# Mutating a minibinder against an Oceanospirillales 3'-5' exonuclease

The target is a 3'-5' exonuclease from Oceanospirillales, possibly one domain of a larger protein.

Target sequence: MKEKRLPPTKDQIALFTLFNGMTLEDIKQPVGVDELALALQDLLGSPFVGFDTESKPVFRKEQKSDGPHVVQLCTADTAYIFKLHDKETYSVISQVLGAAQVVKVGFGLQSDRSHIRRKFGVEIKGILDLDTVYRKLGYRRQLGVKAAVAVQFGQKFIKSKRVSTSNWSLPQLSDAQLLYAANDAFAALRILQGLEDKGHGQIVRELIC

The binder is a helical protein of 79 residues.

Starting sequence: MLTRKERRKERKELKEILKKVLKFIIEQVEDVKEAIKEVKESLGSSSEEKELKKLIQSIQQLIFYLEDYLEIYEEYKAV

Predicted starting complex, target first:
Amino acid sequence: MKEKRLPPTKDQIALFTLFNGMTLEDIKQPVGVDELALALQDLLGSPFVGFDTESKPVFRKEQKSDGPHVVQLCTADTAYIFKLHDKETYSVISQVLGAAQVVKVGFGLQSDRSHIRRKFGVEIKGILDLDTVYRKLGYRRQLGVKAAVAVQFGQKFIKSKRVSTSNWSLPQLSDAQLLYAANDAFAALRILQGLEDKGHGQIVRELIC
Amino acid sequence: MLTRKERRKERKELKEILKKVLKFIIEQVEDVKEAIKEVKESLGSSSEEKELKKLIQSIQQLIFYLEDYLEIYEEYKAV
């Protein structure tokens, strides 16, 4: 039995530099046929995209979420933020998520898979759940993006609780919401690259669904 | 019908949610105040409309938390 690995402690992470993420200039919110077509072409041409979703929070346990309200699909250079009140985005999202040659990379994607199936009627093809990769590497528990950034880069990834539990269904997202959403998806892609740089490419390939 | 123990647990859980939402309300009020300041500083400039839209978004976020607080509070009262 391999020795269990532990992520850096909270005290160790406090000394780390901040994750160097995407800026507002790196974020696109495609609207209209031409912008959506360009985003689709860019995303379909990428072998790996960072993937995440955001939902208007449910503060009561018994409520069902009507999310997702935002889908993030991120290339190495561009974070595409799709607001789902705009039905024109659905075709792009469905095509990218259903394209097996484009691997969707993220953390804890099982619930996202279920939400996407319910909302779009699409089976996501080509999934790499990074929690599964780190479990194969000997970590006892789900790491999530914060711990994985710390492990991979010796950096800290700040997540605002208030931003994560803000109203993601509004027509206009704040700058804080855009940066939050973009960097969740982008961090997954950066961590994948770091795993490959450290020689874990075989494990990564074995765990793509 | 909830038992006495289940009612106490439900009440405690709703109270904790109310505390969390109240904290978000307080923090969002500070964001609204900052957005107002930015509008004041942008008066007559090309960025004025952009700052007004940011202020509106910030107020919409505050209203969201306030409405959610009230809804949860109604549940809390009913337990």

The site combines a target loop bearing Lys56, Pro57, Phe59 and Arg60 with a stretch of helix and loop running from Lys161 to Gln177. The binder's first helix meets Phe59, Lys161 and Arg162, while its second spans the site. All structures and binding effects here are computed, and none has been tested experimentally. Each variant is compared with its parent, the best design up to that point.

## I72R and E75Q

The I72R and E75Q changes seem to help predicted binding greatly. On the binder's second helix, Arg72 keeps the isoleucine's contact with target Phe59 and adds a hydrogen bond to its backbone. Gln75 trades a salt bridge with target Arg60 for a hydrogen bond to that same backbone, and binder Glu71 now touches Phe59. Offering donors to an exposed loop plausibly explains the gain, though neither mutation is isolated. This variant becomes the parent.

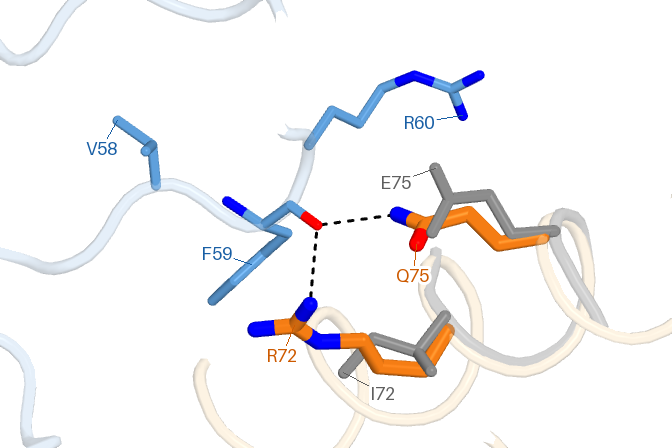
I72R and E75Q beside target Phe59 and Arg60, with the old binder overlaid on the new pose, old side chains gray, new ones orange and target residues blue. Each close-up shows one of several predicted models, with close polar atoms joined by dashes; the text follows the consensus of the predictions, so the two can differ.

## F64W and D68V

F64W with D68V impairs modeled binding. Mid-helix, binder Trp64 covers the same target residues as the phenylalanine: Lys56, Pro57, Phe59, Ser166 and Asn167. Val68, like the aspartate, lies against Phe59. The added bulk finds no new partner, while binder Tyr65 loses contact with Ser166 and Gln75 loses its backbone hydrogen bond, which may account for the decline.

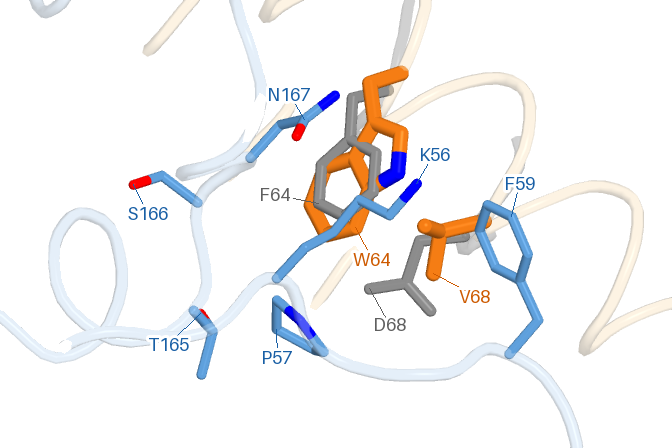
F64W and D68V near target Lys56, Pro57, Phe59 and Asn167.

## F64W, L66I and D68V

Predicted binding after F64W, L66I and D68V deteriorates. Binder position 66 has no steady target contact as leucine or isoleucine, and positions 64 and 68 keep their partners. Binder Gln57 picks up target Leu173, but Gln75 again loses its hydrogen bond to Phe59, a possible shared cause.

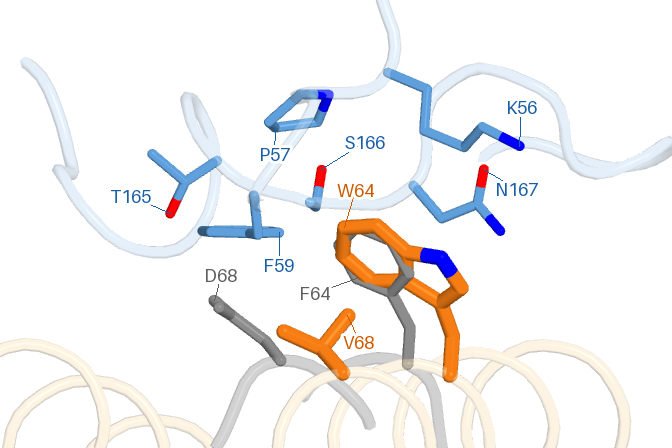
F64W and D68V with target Pro57, Phe59, Ser166 and Asn167.

## F64I and E71F

The F64I, E71F variant is one to drop, as it is predicted to bind far worse. No reliable pose emerges, so only the parent's contacts can guide us. Isoleucine probably cannot span the two target loops as binder Phe64 does, and Phe71 cannot reproduce the glutamate's salt bridge to target Arg60.

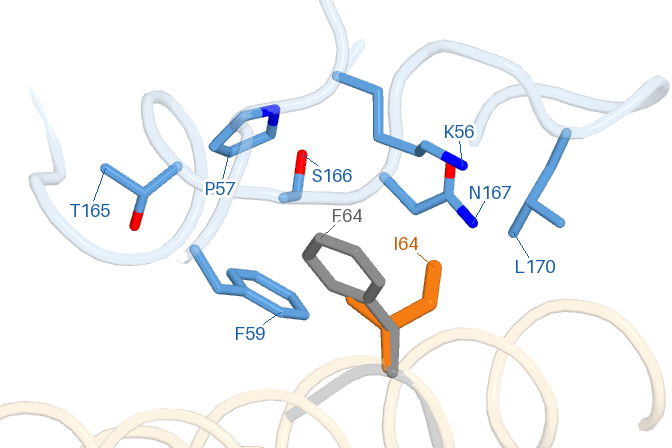
F64I overlaid on the parent's pose, near target Pro57, Phe59 and Asn167.

## L22K, Q57N and F64W

With L22K, Q57N and F64W, the modeled interaction is weaker than in the parent. Binder position 22, on the first helix, has no steady contact either way, and Trp64 keeps the phenylalanine's partners. Asn57, a methylene shorter than glutamine, still bonds to the target's Gln172 backbone but loses the Gln177 hydrogen bond and the packing on Leu170, Gln172 and Ser174. That lost reach may outweigh a new contact between binder Lys53 and Gln172.

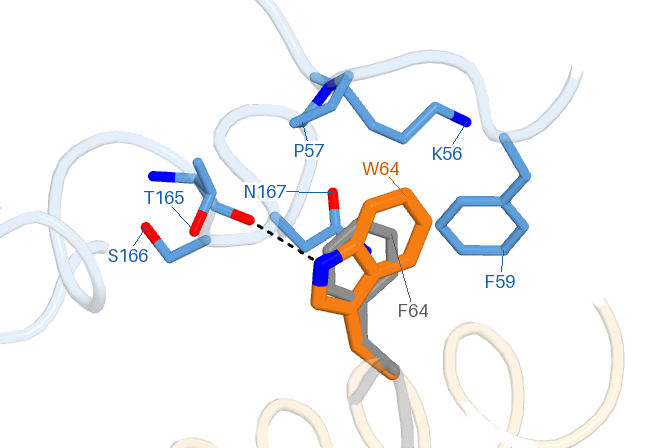
F64W among target Lys56, Pro57, Phe59, Ser166 and Asn167.

## E27S, Q57L and R72I

E27S, Q57L and R72I together are expected to weaken the complex severely, and the model cannot place the binder with confidence. Serine lacks the charge that pairs binder Glu27 with target Arg162. Leu57 cannot make side-chain hydrogen bonds to Gln172 or Gln177, nor Ile72 to the Phe59 backbone. Any of these losses could be responsible.

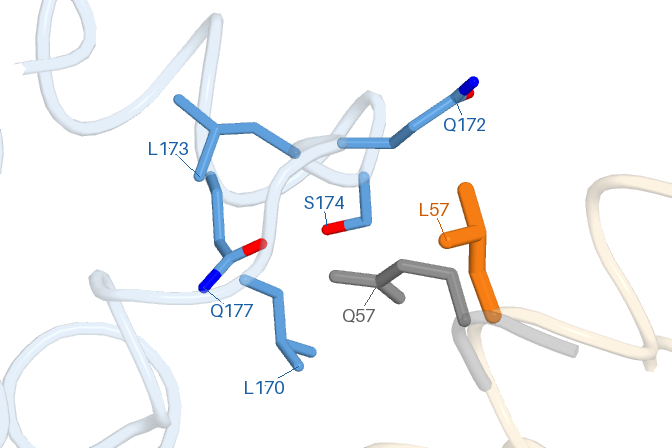
Q57L beside target Leu170, Gln172, Ser174 and Gln177.

## Q57A and Q61P

Q57A and Q61P seem to hurt predicted binding badly, leaving no trustworthy pose. Alanine removes binder Gln57's amide, and proline removes the one with which Gln61 bonds to the target's Asn167 backbone. A mid-helix proline is also likely to distort the binding surface.

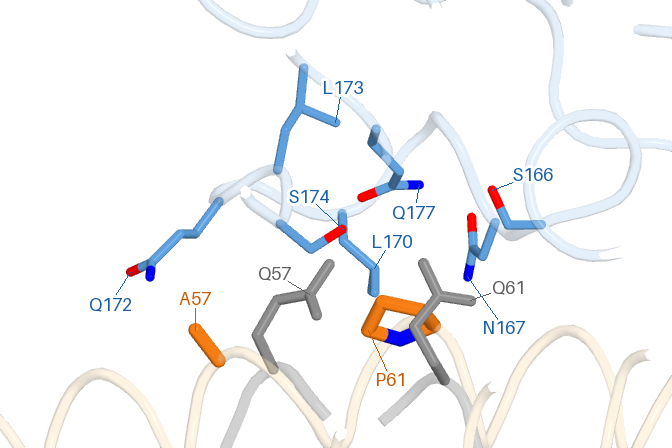
Q57A and Q61P overlaid on the parent's pose, near target Asn167, Gln172 and Gln177.

## F64W, D68V and E71I

F64W, D68V and E71I together improve modeled binding. Binder Trp64 retains its packing and now hydrogen-bonds to the target's Thr165 backbone, which phenylalanine's ring cannot do, while Val68 stays on Phe59. Ile71 gives up the glutamate's Phe59 contact and Arg60 salt bridge but still lies against Arg60, which now pairs with binder Glu74. Arg72 loses its backbone hydrogen bond.

Since F64W and D68V fare worse without it, E71I makes the difference in this background, perhaps by letting the helix settle differently. All three are carried forward.

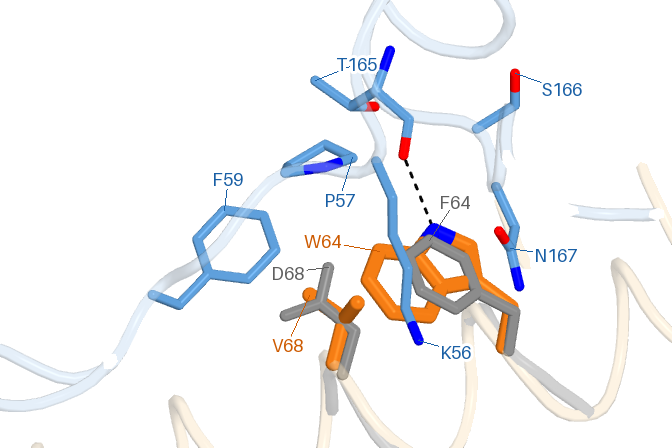
F64W and D68V near target Phe59, Thr165, Ser166 and Asn167.

## Q57N and W64F

After Q57N and W64F, computed binding declines. Binder Asn57 again keeps only the hydrogen bond to the target's Gln172 backbone, and Phe64 loses both the Thr165 bond and contact with Phe59. Both side chains are smaller, and either could cause the setback.

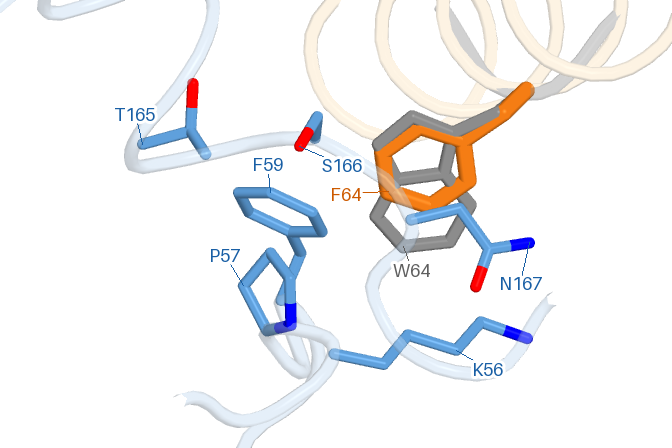
W64F near target Pro57, Phe59, Thr165 and Asn167.

## F24W, D31Q and I71F

The F24W, D31Q, I71F variant is predicted to bind much worse and has no dependable pose. In the parent's first helix, Phe24 rests on target Lys161 and Arg162, and Asp31 pairs with Arg162. Tryptophan may crowd this spot, glutamine removes the charge, and Phe71 may fit poorly against target Arg60. Their effects cannot be separated.

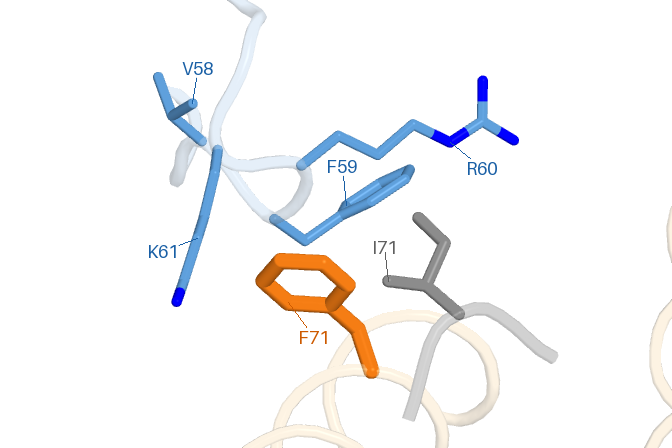
I71F beside target Val58, Phe59, Arg60 and Lys61.

## Q57N, W64Y and I71E

With Q57N, W64Y and I71E, the predicted association is far weaker than the parent's. Binder Asn57 holds target Gln172 but loses Ser174 and Gln177, and Tyr64 loses Pro57, Phe59 and the Thr165 bond. Glu71 regains Phe59 and the Arg60 salt bridge as Glu74 loses its own, and Arg72 bonds to the Phe59 backbone again. These recoveries apparently cannot offset the thinner contacts at 57 and 64.

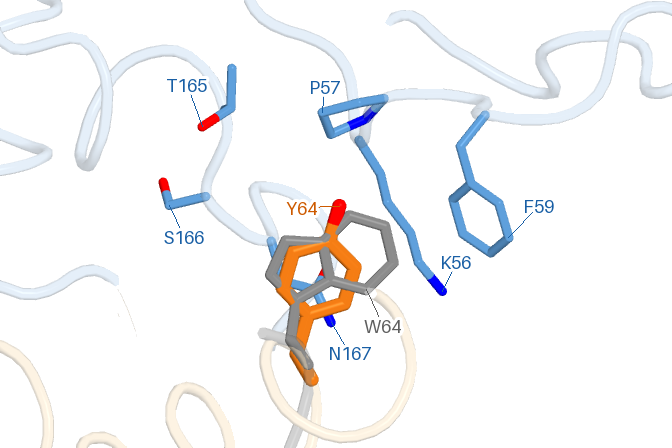
W64Y near target Lys56, Phe59, Ser166 and Asn167.

## Q61I and Y65W

Q61I with Y65W is expected to destabilize the complex greatly, and no convincing pose is found. Isoleucine cannot replace binder Gln61's hydrogen bond to target Asn167. Tryptophan may be too wide for the space Tyr65 occupies against Arg162 and Ser166.

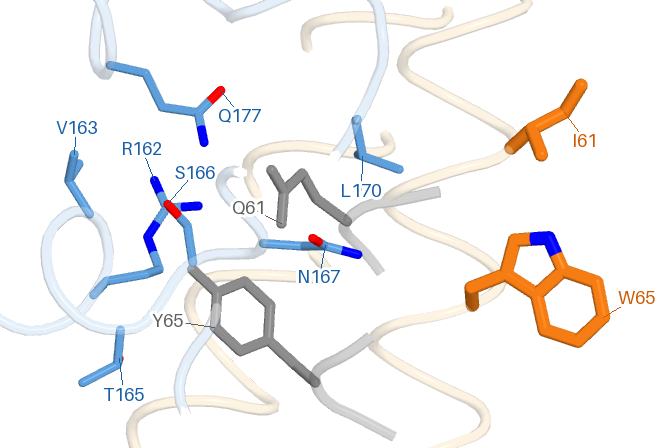
Q61I and Y65W overlaid on the parent's pose, near target Arg162, Ser166 and Asn167.

## E27M and E74D

E27M and E74D seem to do little to predicted binding, so the parent stays. Binder Met27 still lies along target Arg162 but forms no salt bridge, and the shorter Asp74 has no steady hold on Arg60. These ion pairs may contribute little, as is common in solvent, or methionine's packing may compensate.

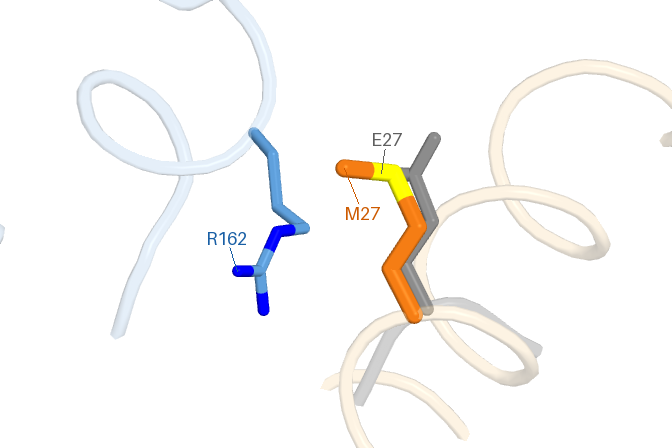
E27M beside target Arg162.

## Q61F and Q75P

Q61F with Q75P sharply impairs modeled binding, and the binder's placement becomes uncertain. Neither new side chain can replace its glutamine's hydrogen bond to the target backbone, at Asn167 and Phe59 respectively. Proline may also disturb the end of the second helix.

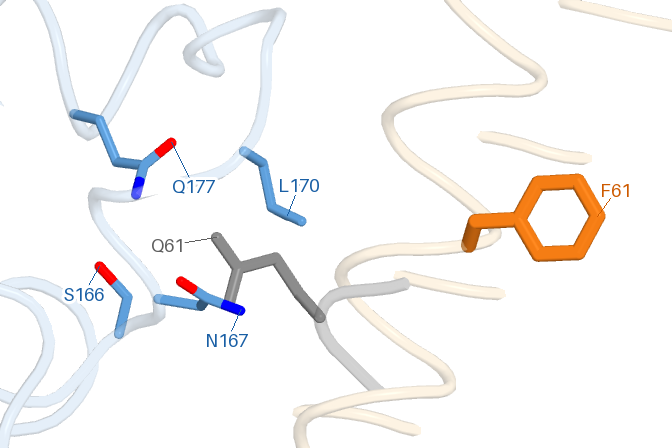
Q61F overlaid on the parent's pose, near target Ser166, Asn167 and Leu170.

## K53Y, K54S and Y65L

Predicted binding after K53Y, K54S and Y65L falls steeply. Binder position 53 only grazes target Gln172 before and after, and Ser54 loses the lysine's marginal contacts with Gln172 and Asp175. Leu65 loses the tyrosine's packing on Arg162 and Ser166 and its bond to the Arg162 backbone, while neighboring Trp64 loses its Thr165 bond. Removing the ring at 65 is the likeliest cause, though it is not tested alone.

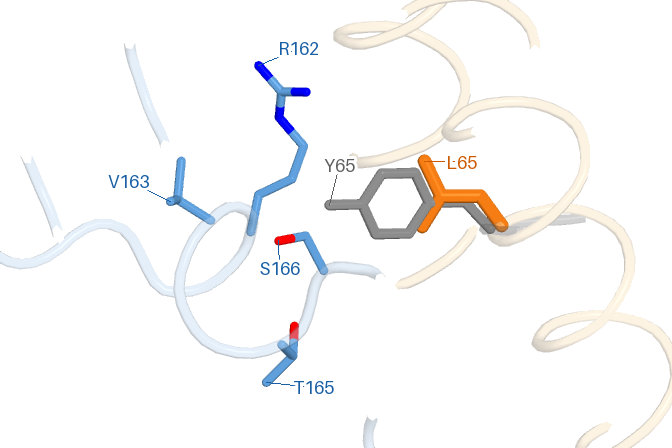
Y65L near target Arg162, Thr165 and Ser166.

## Q57I and Q75L

The Q57I, Q75L variant is expected to bind far worse, with no credible pose. Both mutations replace a binder amide with hydrocarbon, presumably forfeiting hydrogen bonds to target Gln172 and Gln177 at one end of the site and Phe59 at the other.

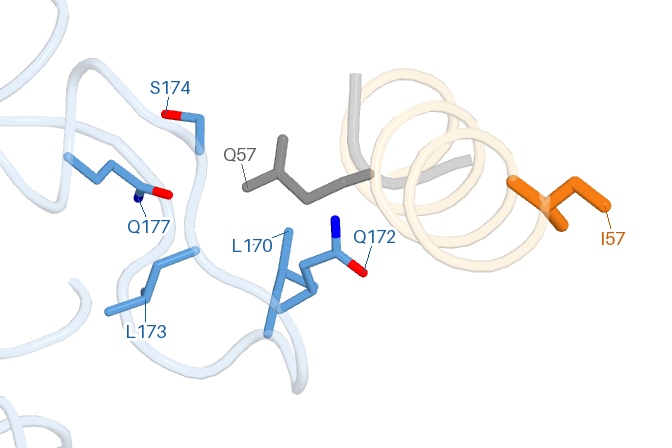
Q57I overlaid on the parent's pose, near target Gln172, Ser174 and Gln177.

## K20M and Y65F

With K20M and Y65F, the modeled interaction is stronger than in the parent. On the binder's first helix, Met20 just brushes target Lys161, where the lysine had no steady contact. Phe65 loses the hydrogen bond to the Arg162 backbone but keeps Arg162 and Ser166 and adds packing on Thr165. The ring seems to matter more than the hydroxyl, although removing a positive charge near Lys161 could also help. Both mutations are kept.

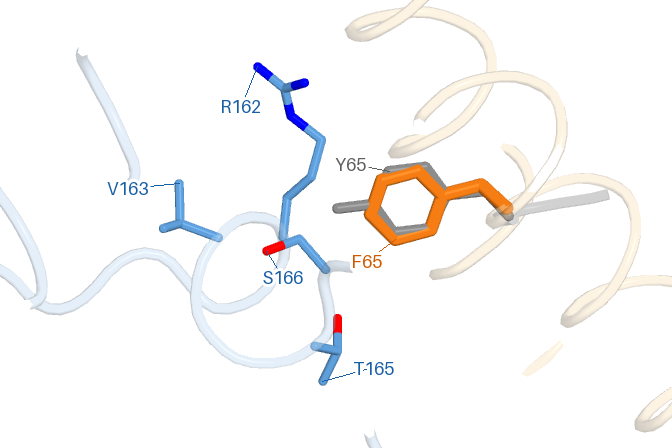
Y65F against target Arg162, Thr165 and Ser166.

## What this target wants from a binder

That last variant is the best overall, with a confidently modeled interface and far better predicted binding than the start. It carries K20M, F64W, Y65F, D68V, E71I, I72R and E75Q.

Final sequence: MLTRKERRKERKELKEILKMVLKFIIEQVEDVKEAIKEVKESLGSSSEEKELKKLIQSIQQLIWFLEVYLIRYEQYKAV

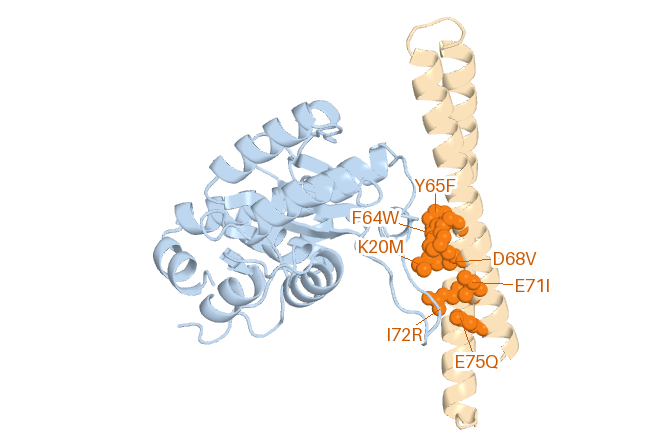
The final complex, with the target pale blue, the binder pale orange and side chains that differ from the start as orange spheres.

The predictions favor an aromatic center on the binder's second helix. Trp64 bridges the target's Phe59 and Asn167 loops, but pays off only in variants that also have Val68 and Ile71. Beside it, position 65 suits a six-membered ring against Arg162 and Ser166.

Around that center, they favor long polar side chains that reach the target backbone: Gln57 to Gln172, Gln61 to Asn167 and Gln75 to Phe59, with Arg72 also resting on Phe59. On the first helix, Phe24, Gln28 and Asp31 gather around target Arg162, whereas the salt bridges from binder positions 27 and 74 appear dispensable.

The modeled results argue against shortening Gln57, putting hydrophobic residues or proline at 57, 61 or 75, aliphatic residues at 64 or 65, tyrosine at 64, tryptophan at 65 and phenylalanine at 71. Each was tried alongside other mutations, so these warnings remain inferences.